# Minibinder variants against a bacterial DUF4296 domain-containing protein

Target sequence: MKNVRDFILIFLFTGFIYGQTDYSPIPLYWKTLKSEEKEIYLFGYLTQVYDTHKSLISETGRGEFTKWYYDNRAELAYNIFDLLDTIAVTKFVGWVDDFYSHQEYRERSFPEALKYAYDRSQMKGQTLLEKYDTLMRKKKKAK

Starting binder: MNPKEFLRKALRQIAKLLRRGGHSPSSKESLRRLFIHFISDPDVAPHIDPEDEDYRVVYEALMES

A model of the two together, with the target as the first chain:
Amino acid sequence: MKNVRDFILIFLFTGFIYGQTDYSPIPLYWKTLKSEEKEIYLFGYLTQVYDTHKSLISETGRGEFTKWYYDNRAELAYNIFDLLDTIAVTKFVGWVDDFYSHQEYRERSFPEALKYAYDRSQMKGQTLLEKYDTLMRKKKKAK
Amino acid sequence: MNPKEFLRKALRQIAKLLRRGGHSPSSKESLRRLFIHFISDPDVAPHIDPEDEDYRVVYEALMES
Repeated sequence: MKNVRDFILIFLFTGFIYGQTDYSPIPLYWKTLKSEEKEIYLFGYLTQVYDTHKSLISETGRGEFTKWYYDNRAELAYNIFDLLDTIAVTKFVGWVDDFYSHQEYRERSFPEALKYAYDRSQMKGQTLLEKYDTLMRKKKKAK
Repeated sequence: MNPKEFLRKALRQIAKLLRRGGHSPSSKESLRRLFIHFISDPDVAPHIDPEDEDYRVVYEALMES
């Protein structure tokens, strides 16, 4: 590779080839993983969120950004991590795959996919997307 | 989550993954790097119990050939 400008041009070209309205590079990495690799990625994500939260506390204290990180990343990760004692990680992988299989959610962030998977683990029957949308509406209203 | 609780849960999950068997060399290497990362953490390392079954299983599978 020559320099940053050549790299940027290659990156833009790749995005153009993969389509522009329905495709995002953000979830692309997950789709390239085999089932076993998805399990390791998800587990690794949970442990890295823990490490990041701990580092934020120790290096910057419990200020505004550390609280944002807890509310938006670490709390969910801790809850899922606790559930892994009784629910196999393969189930969470399947729920993340299910989330990304819906056209509305194909380009959503991995933390959103994990929120869906967590909600799925806490709910019975009915379409989980309807319940997920309801929970997100309640959360917005409470704020 | 405190470091002792984190270590116990993390070892449990790695041990569960390893007990299923059939892991590719690249998957084992990924797990090995995660394991080394955890046990090298100064907040976590003091809580390592060398006689813990999950720790022993993980160590034998990932650190020994």

All structures and binding effects here come from computation rather than measurement.

## 1. p.Phe6Ala

Binder Phe6, in helix 1, rests against target Thr47, Tyr50 and Phe81. Should p.Phe6Ala be made, recognition of the target is predicted to deteriorate. The mutant cannot be placed reliably on the target, probably because a methyl group cannot replace a ring among aromatic neighbours. The starting design remains the incumbent, the best so far.

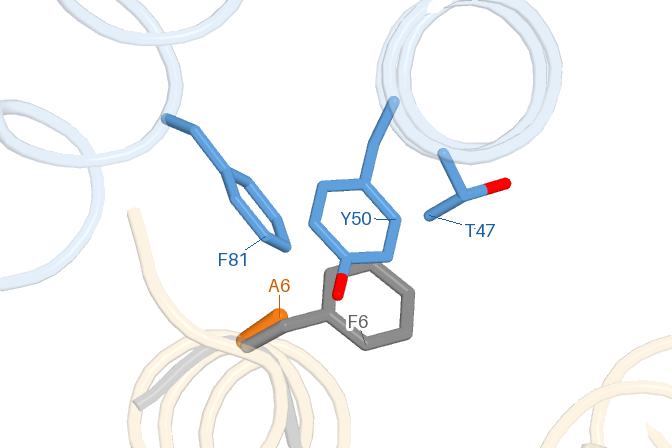
Change p.Phe6Ala overlaid on the incumbent's pose, with the old side chain gray, the new one orange and target Thr47, Tyr50 and Phe81 blue. In every panel, a dashed line is a polar contact in that particular model; the text goes by what most predictions agree on, which may be fewer bonds.

## 2. p.Asp43Ala

Binder loop residue Asp43 lies against target Lys54 and forms a salt bridge with it. The p.Asp43Ala mutant's predicted binding parallels the incumbent's. Alanine makes no lasting contact, which suggests that this bridge adds little. The change is not kept.

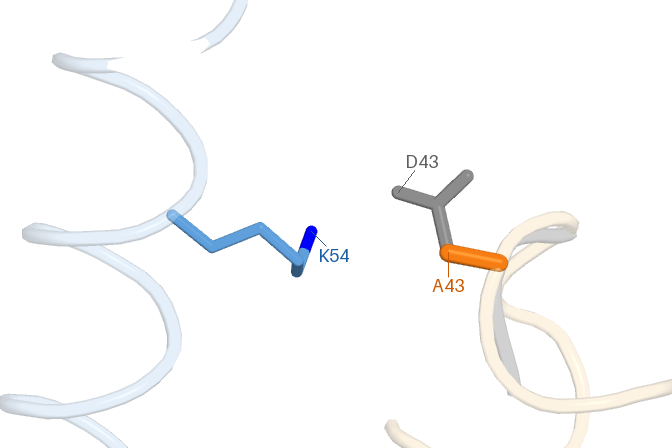
Change p.Asp43Ala beside target Lys54.

## 3. p.Phe6Lys

Lysine replaces the binder ring that meets target Thr47, Tyr50 and Phe81. The computed binding call for p.Phe6Lys is a loss. As with alanine, no dependable pose emerges. The patch seems to need hydrophobic bulk, which neither a small nor a charged side chain supplies.

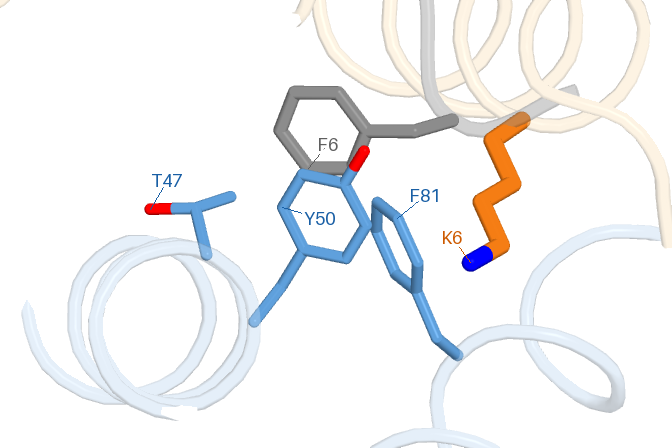
Change p.Phe6Lys overlaid on the incumbent's pose, with target Thr47, Tyr50 and Phe81.

## 4. p.Glu5Lys

Glu5, in the binder's first helix, sits near target Asp82, another negative charge. Here p.Glu5Lys raises predicted binding sharply. Lys5 forms a salt bridge with Asp82, so the gain likely comes from turning repulsion into attraction. This mutant becomes the incumbent.

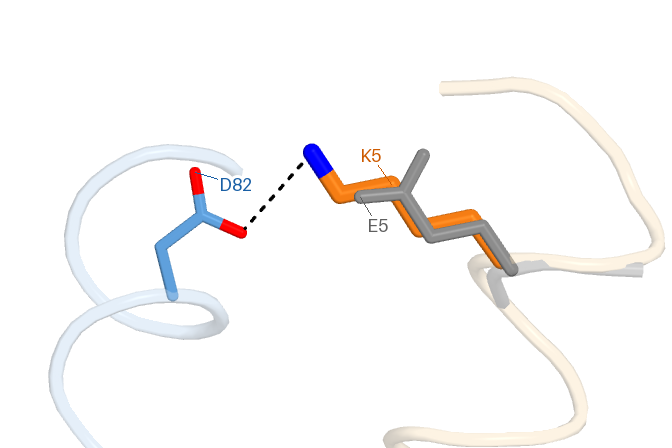
Change p.Glu5Lys beside target Asp82.

## 5. p.His23Leu

Binder loop residue His23 touches target Glu36 and hydrogen-bonds to it. Bearing p.His23Leu, the binder is expected to bind much more strongly. Leu23 still leans on Glu36, and binder Ser24 now hydrogen-bonds to that glutamate through both backbone and side chain, although binder Leu17 eases off target Glu39. Leucine may settle the loop so that its neighbour can bond. The change is carried forward.

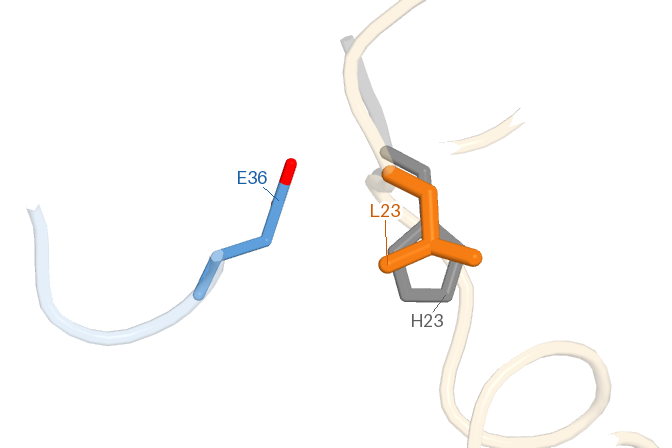
Change p.His23Leu beside target Glu36.

## 6. p.Pro50Leu

Pro50 lies in a binder loop with no persistent target contact. Versus the incumbent, p.Pro50Leu is predicted to be about as good a binder. Leucine does not engage the target either, which probably explains the tie. Proline stays.

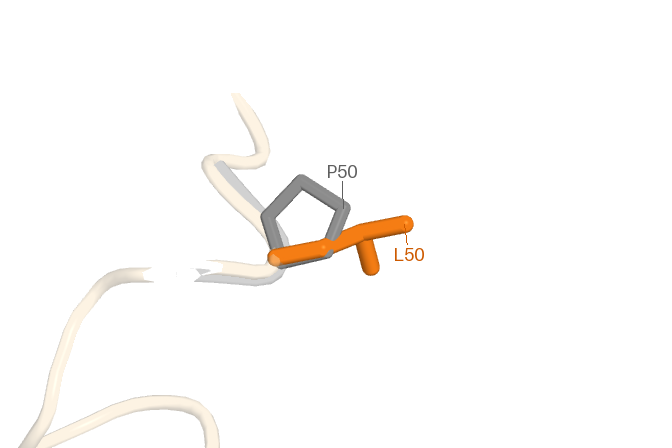
Change p.Pro50Leu, with no target residue near enough to draw.

## 7. p.Lys16Gly

From helix 1, binder Lys16 hydrogen-bonds to the backbone of target Leu84 and Asp85. Should p.Lys16Gly be made, modelled recognition will deteriorate severely. Glycine loses these bonds, while binder Leu17 regains target Glu39. Losing the long, positive side chain is a likely cause, and glycine may also loosen the helix.

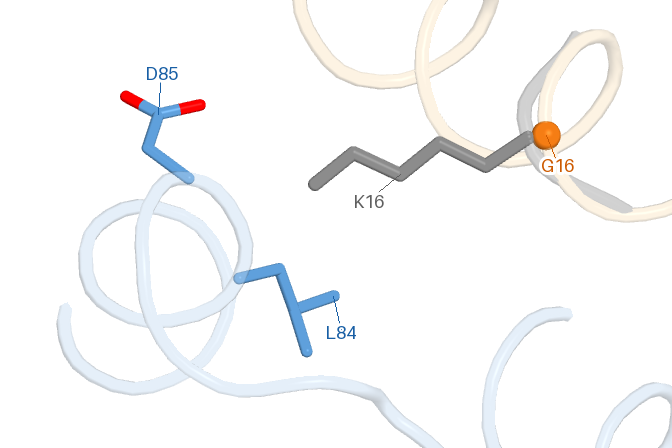
Change p.Lys16Gly with target Leu84 and Asp85.

## 8. p.Ile14Ala

Binder Ile14, in helix 1, sits against target Phe43. In predicted binding, p.Ile14Ala underperforms the incumbent. Alanine still reaches Phe43 and binder Leu17 picks up target Glu39, but binder Lys16, Ser27 and Phe38 lose contacts with target Asp85, Glu36 and Thr47, respectively. Isoleucine's bulk may help seat both helices.

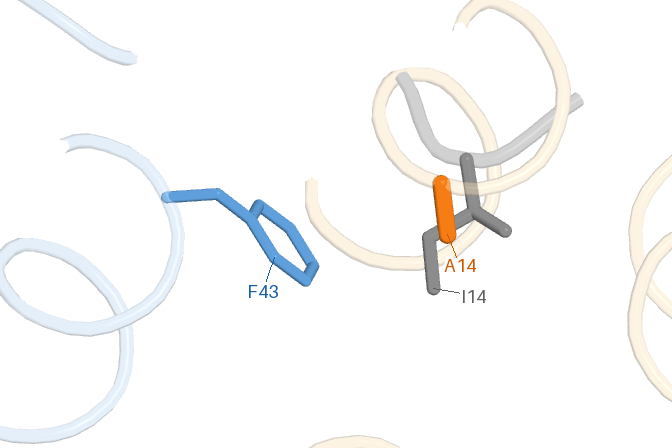
Change p.Ile14Ala beside target Phe43.

## 9. p.Ile14Leu

The same binder isoleucine, next to target Phe43, is exchanged for its isomer. The computed call for p.Ile14Leu is a loss of binding. Leucine keeps the Phe43 contact, but again binder Phe38 leaves target Thr47 as binder Leu17 gains target Glu39. Size alone is apparently not enough, and isoleucine's branching may matter.

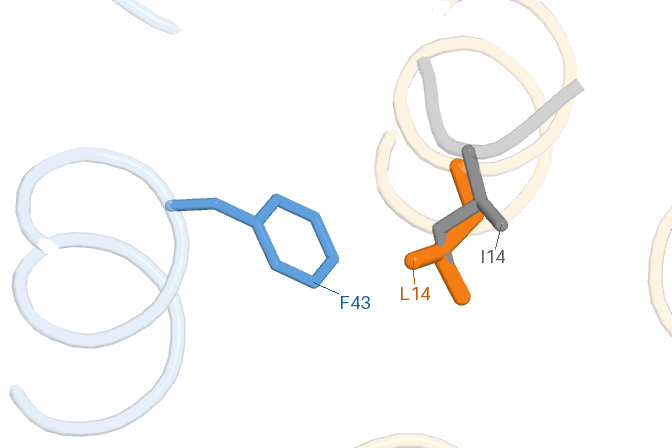
Change p.Ile14Leu beside target Phe43.

## 10. p.Phe38Ile

Binder Phe38, in helix 2, contacts target Phe43 and Thr47. Here p.Phe38Ile keeps predicted binding roughly steady. Isoleucine only grazes Thr47, so the ring's contacts appear dispensable. The incumbent stands.

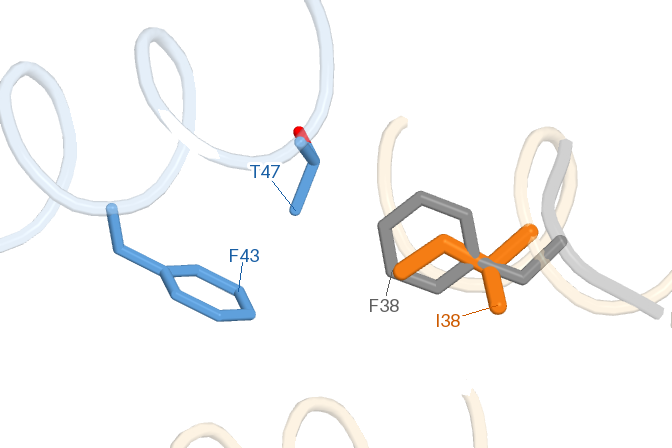
Change p.Phe38Ile with target Phe43 and Thr47.

## 11. p.Arg20Asn

Binder Arg20, in helix 1, forms a salt bridge with target Glu39. Bearing p.Arg20Asn, the binder is predicted to bind far less strongly. Asparagine holds no target residue, and binder Ser27 loses its packing against target Glu36, though binder Leu17 gains Glu39. A short, neutral side chain presumably cannot replace the charge pair.

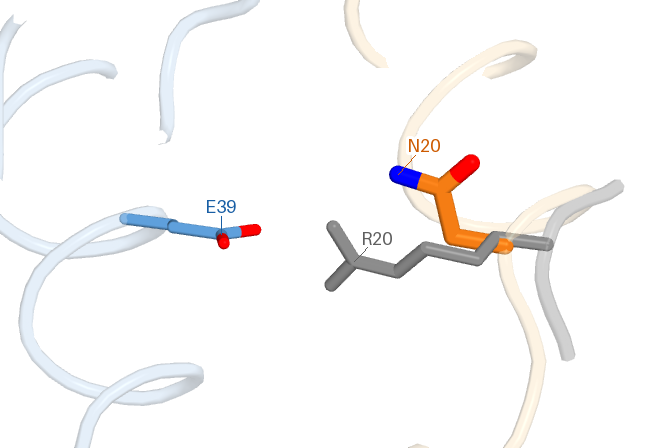
Change p.Arg20Asn beside target Glu39.

## 12. p.Gln13Ile

Binder Gln13, in helix 1, lies against target Phe43 and Leu84. Versus the incumbent, p.Gln13Ile is modelled as a comparable binder. Isoleucine keeps both contacts and adds target Phe81. Binder Lys16 and Leu17 also gain contacts, while binder Ser27 and Phe38 lose some, so gains on helix 1 may cancel losses on helix 2. Glutamine stays.

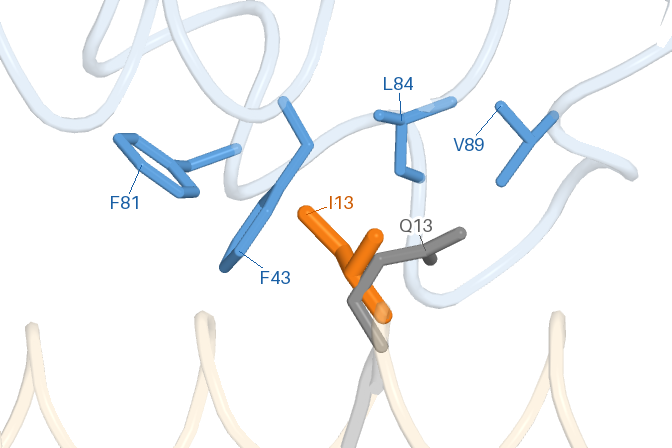
Change p.Gln13Ile with target Phe43, Phe81, Leu84 and Val89.

## 13. p.Leu17Ala

In the incumbent's first helix, Leu17 only brushes target Glu39 and Val89. Should p.Leu17Ala be made, recognition is expected to deteriorate greatly. Alanine has no stable contact, and binder Lys16 loses its bond to the backbone of target Asp85. These modest differences do not fully explain so large a drop.

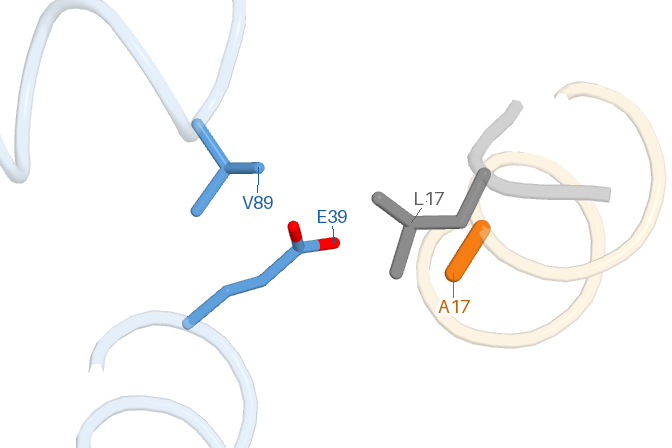
Change p.Leu17Ala with target Glu39 and Val89.

## 14. p.Arg20His

Histidine replaces the binder arginine that pairs with target Glu39. The p.Arg20His mutant's computed binding falls short of the incumbent's. The bridge disappears, and binder Leu17 and Ser27 respond as they do with asparagine. Histidine is shorter than arginine and mostly uncharged, again suggesting a need for reach and positive charge.

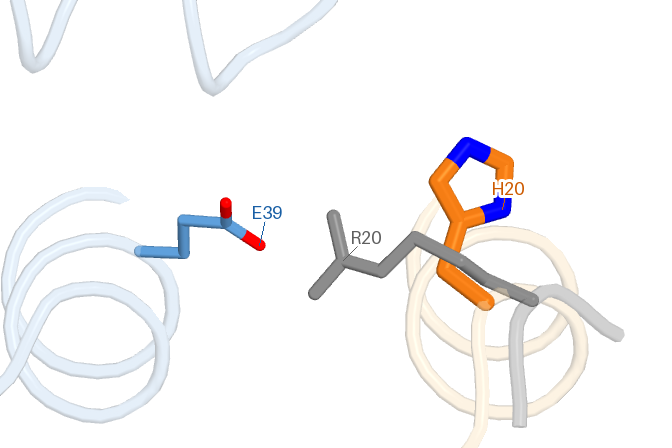
Change p.Arg20His beside target Glu39.

## 15. p.Ala10Ile

Binder Ala10, in helix 1, touches target Phe43. The predicted binding call for p.Ala10Ile is a gain. Isoleucine spans target Phe43 and Phe81, plausibly filling hydrophobic space that alanine leaves open. Binder Leu17 and Leu34 gain target Ile40 and Thr47, respectively, while binder Lys9, Lys16 and Phe38 give up some contact. This mutant becomes the incumbent.

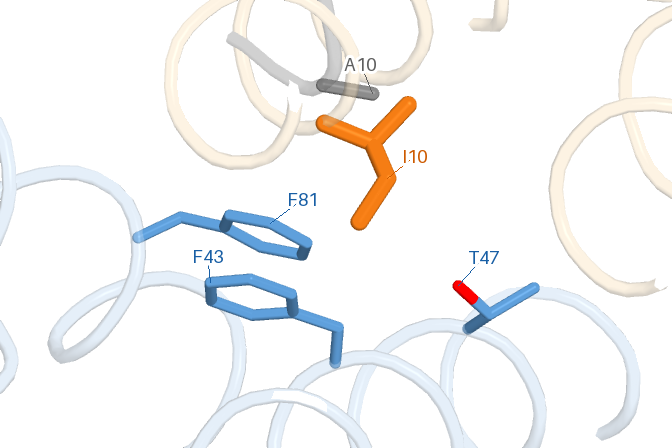
Change p.Ala10Ile with target Phe43, Thr47 and Phe81.

## 16. p.Asp41Trp

Binder loop residue Asp41 bridges to target Lys54 but also sits near the like charge of target Asp51. Here p.Asp41Trp keeps modelled binding about steady. Tryptophan lies across target Thr47, Tyr50 and Asp51, and binder Met1 reaches Tyr50. The new packing may only offset the loss of the salt bridge and of binder His37's hydrogen bond to Asp51. The change is not kept.

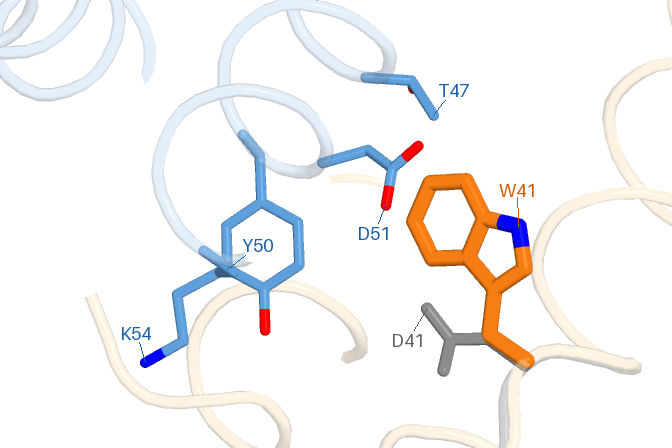
Change p.Asp41Trp with target Thr47, Tyr50, Asp51 and Lys54.

## 17. p.Lys16Tyr

In the current incumbent, Lys16 makes only glancing contact with target Leu84. Bearing p.Lys16Tyr, the binder is predicted to bind much less strongly. Tyrosine skims target Ala88 and the pose shifts, trading contacts at target Glu36, Ile40 and Gly44 for others at Phe43, Thr47 and Tyr50. Taken with the glycine mutant, this suggests that lysine's charge or flexible reach matters more than its light contact implies.

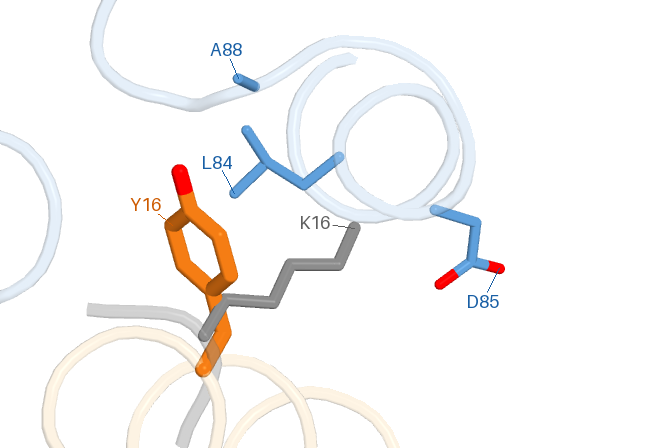
Change p.Lys16Tyr with target Leu84, Asp85 and Ala88.

## 18. p.Met1Val

Met1, at the binder's N-terminus, nestles against target Tyr78 and Phe81. Versus the incumbent, p.Met1Val is predicted to be the weaker binder by far. Valine retains only Tyr78, probably because it is too short to span both rings.

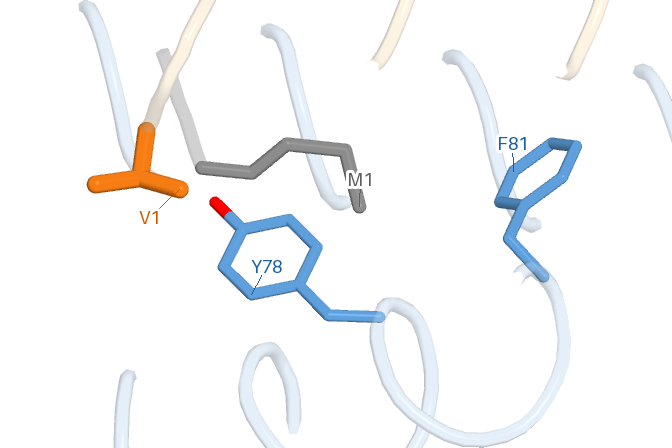
Change p.Met1Val with target Tyr78 and Phe81.

## 19. p.Asn2Ser

Binder loop residue Asn2 scarcely meets target Tyr50. Should p.Asn2Ser be made, predicted recognition will continue essentially unaltered. Serine's contact is just as faint, so the position seems to contribute little. The incumbent stands.

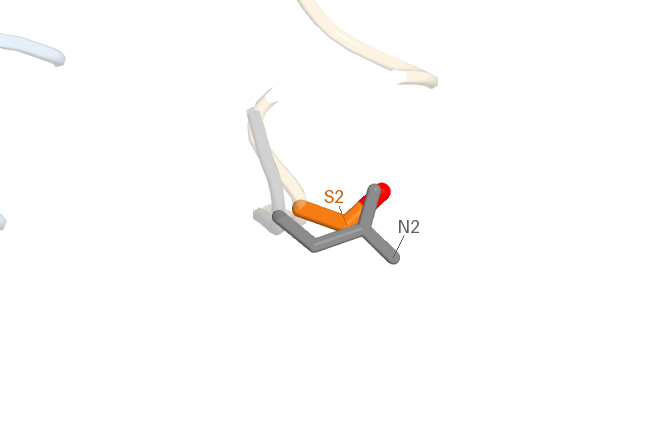
Change p.Asn2Ser, with no target residue near enough to draw.

## The best design and what the predictions favor

The best design is p.Glu5Lys/p.Ala10Ile/p.His23Leu. Its interface is modelled with confidence, and its predicted binding is far better than the starting design's.

Final sequence: MNPKKFLRKILRQIAKLLRRGGLSPSSKESLRRLFIHFISDPDVAPHIDPEDEDYRVVYEALMES

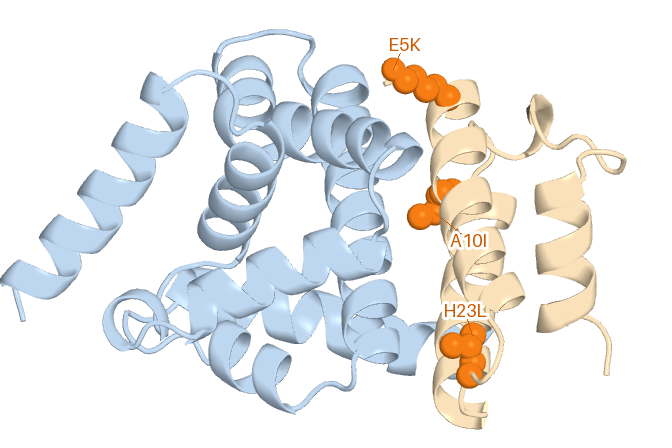
The final complex, with the target pale blue, the binder pale orange and the changed side chains as orange spheres.

The predictions favor a binder that covers target Phe43, Tyr50, Tyr78 and Phe81 with well-fitted hydrophobic side chains: a long methionine at binder position 1, phenylalanine at 6, and isoleucine at 10 and 14. Leucine is preferred at 17, and also at 23, where it accompanies hydrogen bonds from binder Ser24 to target Glu36.

Around that core they favor long, positive side chains: binder Lys5 for target Asp82, binder Arg20 for target Glu39, and binder Lys16 near target Leu84 and Asp85. They disfavor an acid at binder position 5, shorter side chains at 1, 17 or 20, alanine or lysine at 6, glycine or tyrosine at 16, and even the conservative leucine at 14. Binder positions 2, 13, 38, 41, 43 and 50 each tolerate the one change tried, with no predicted gain.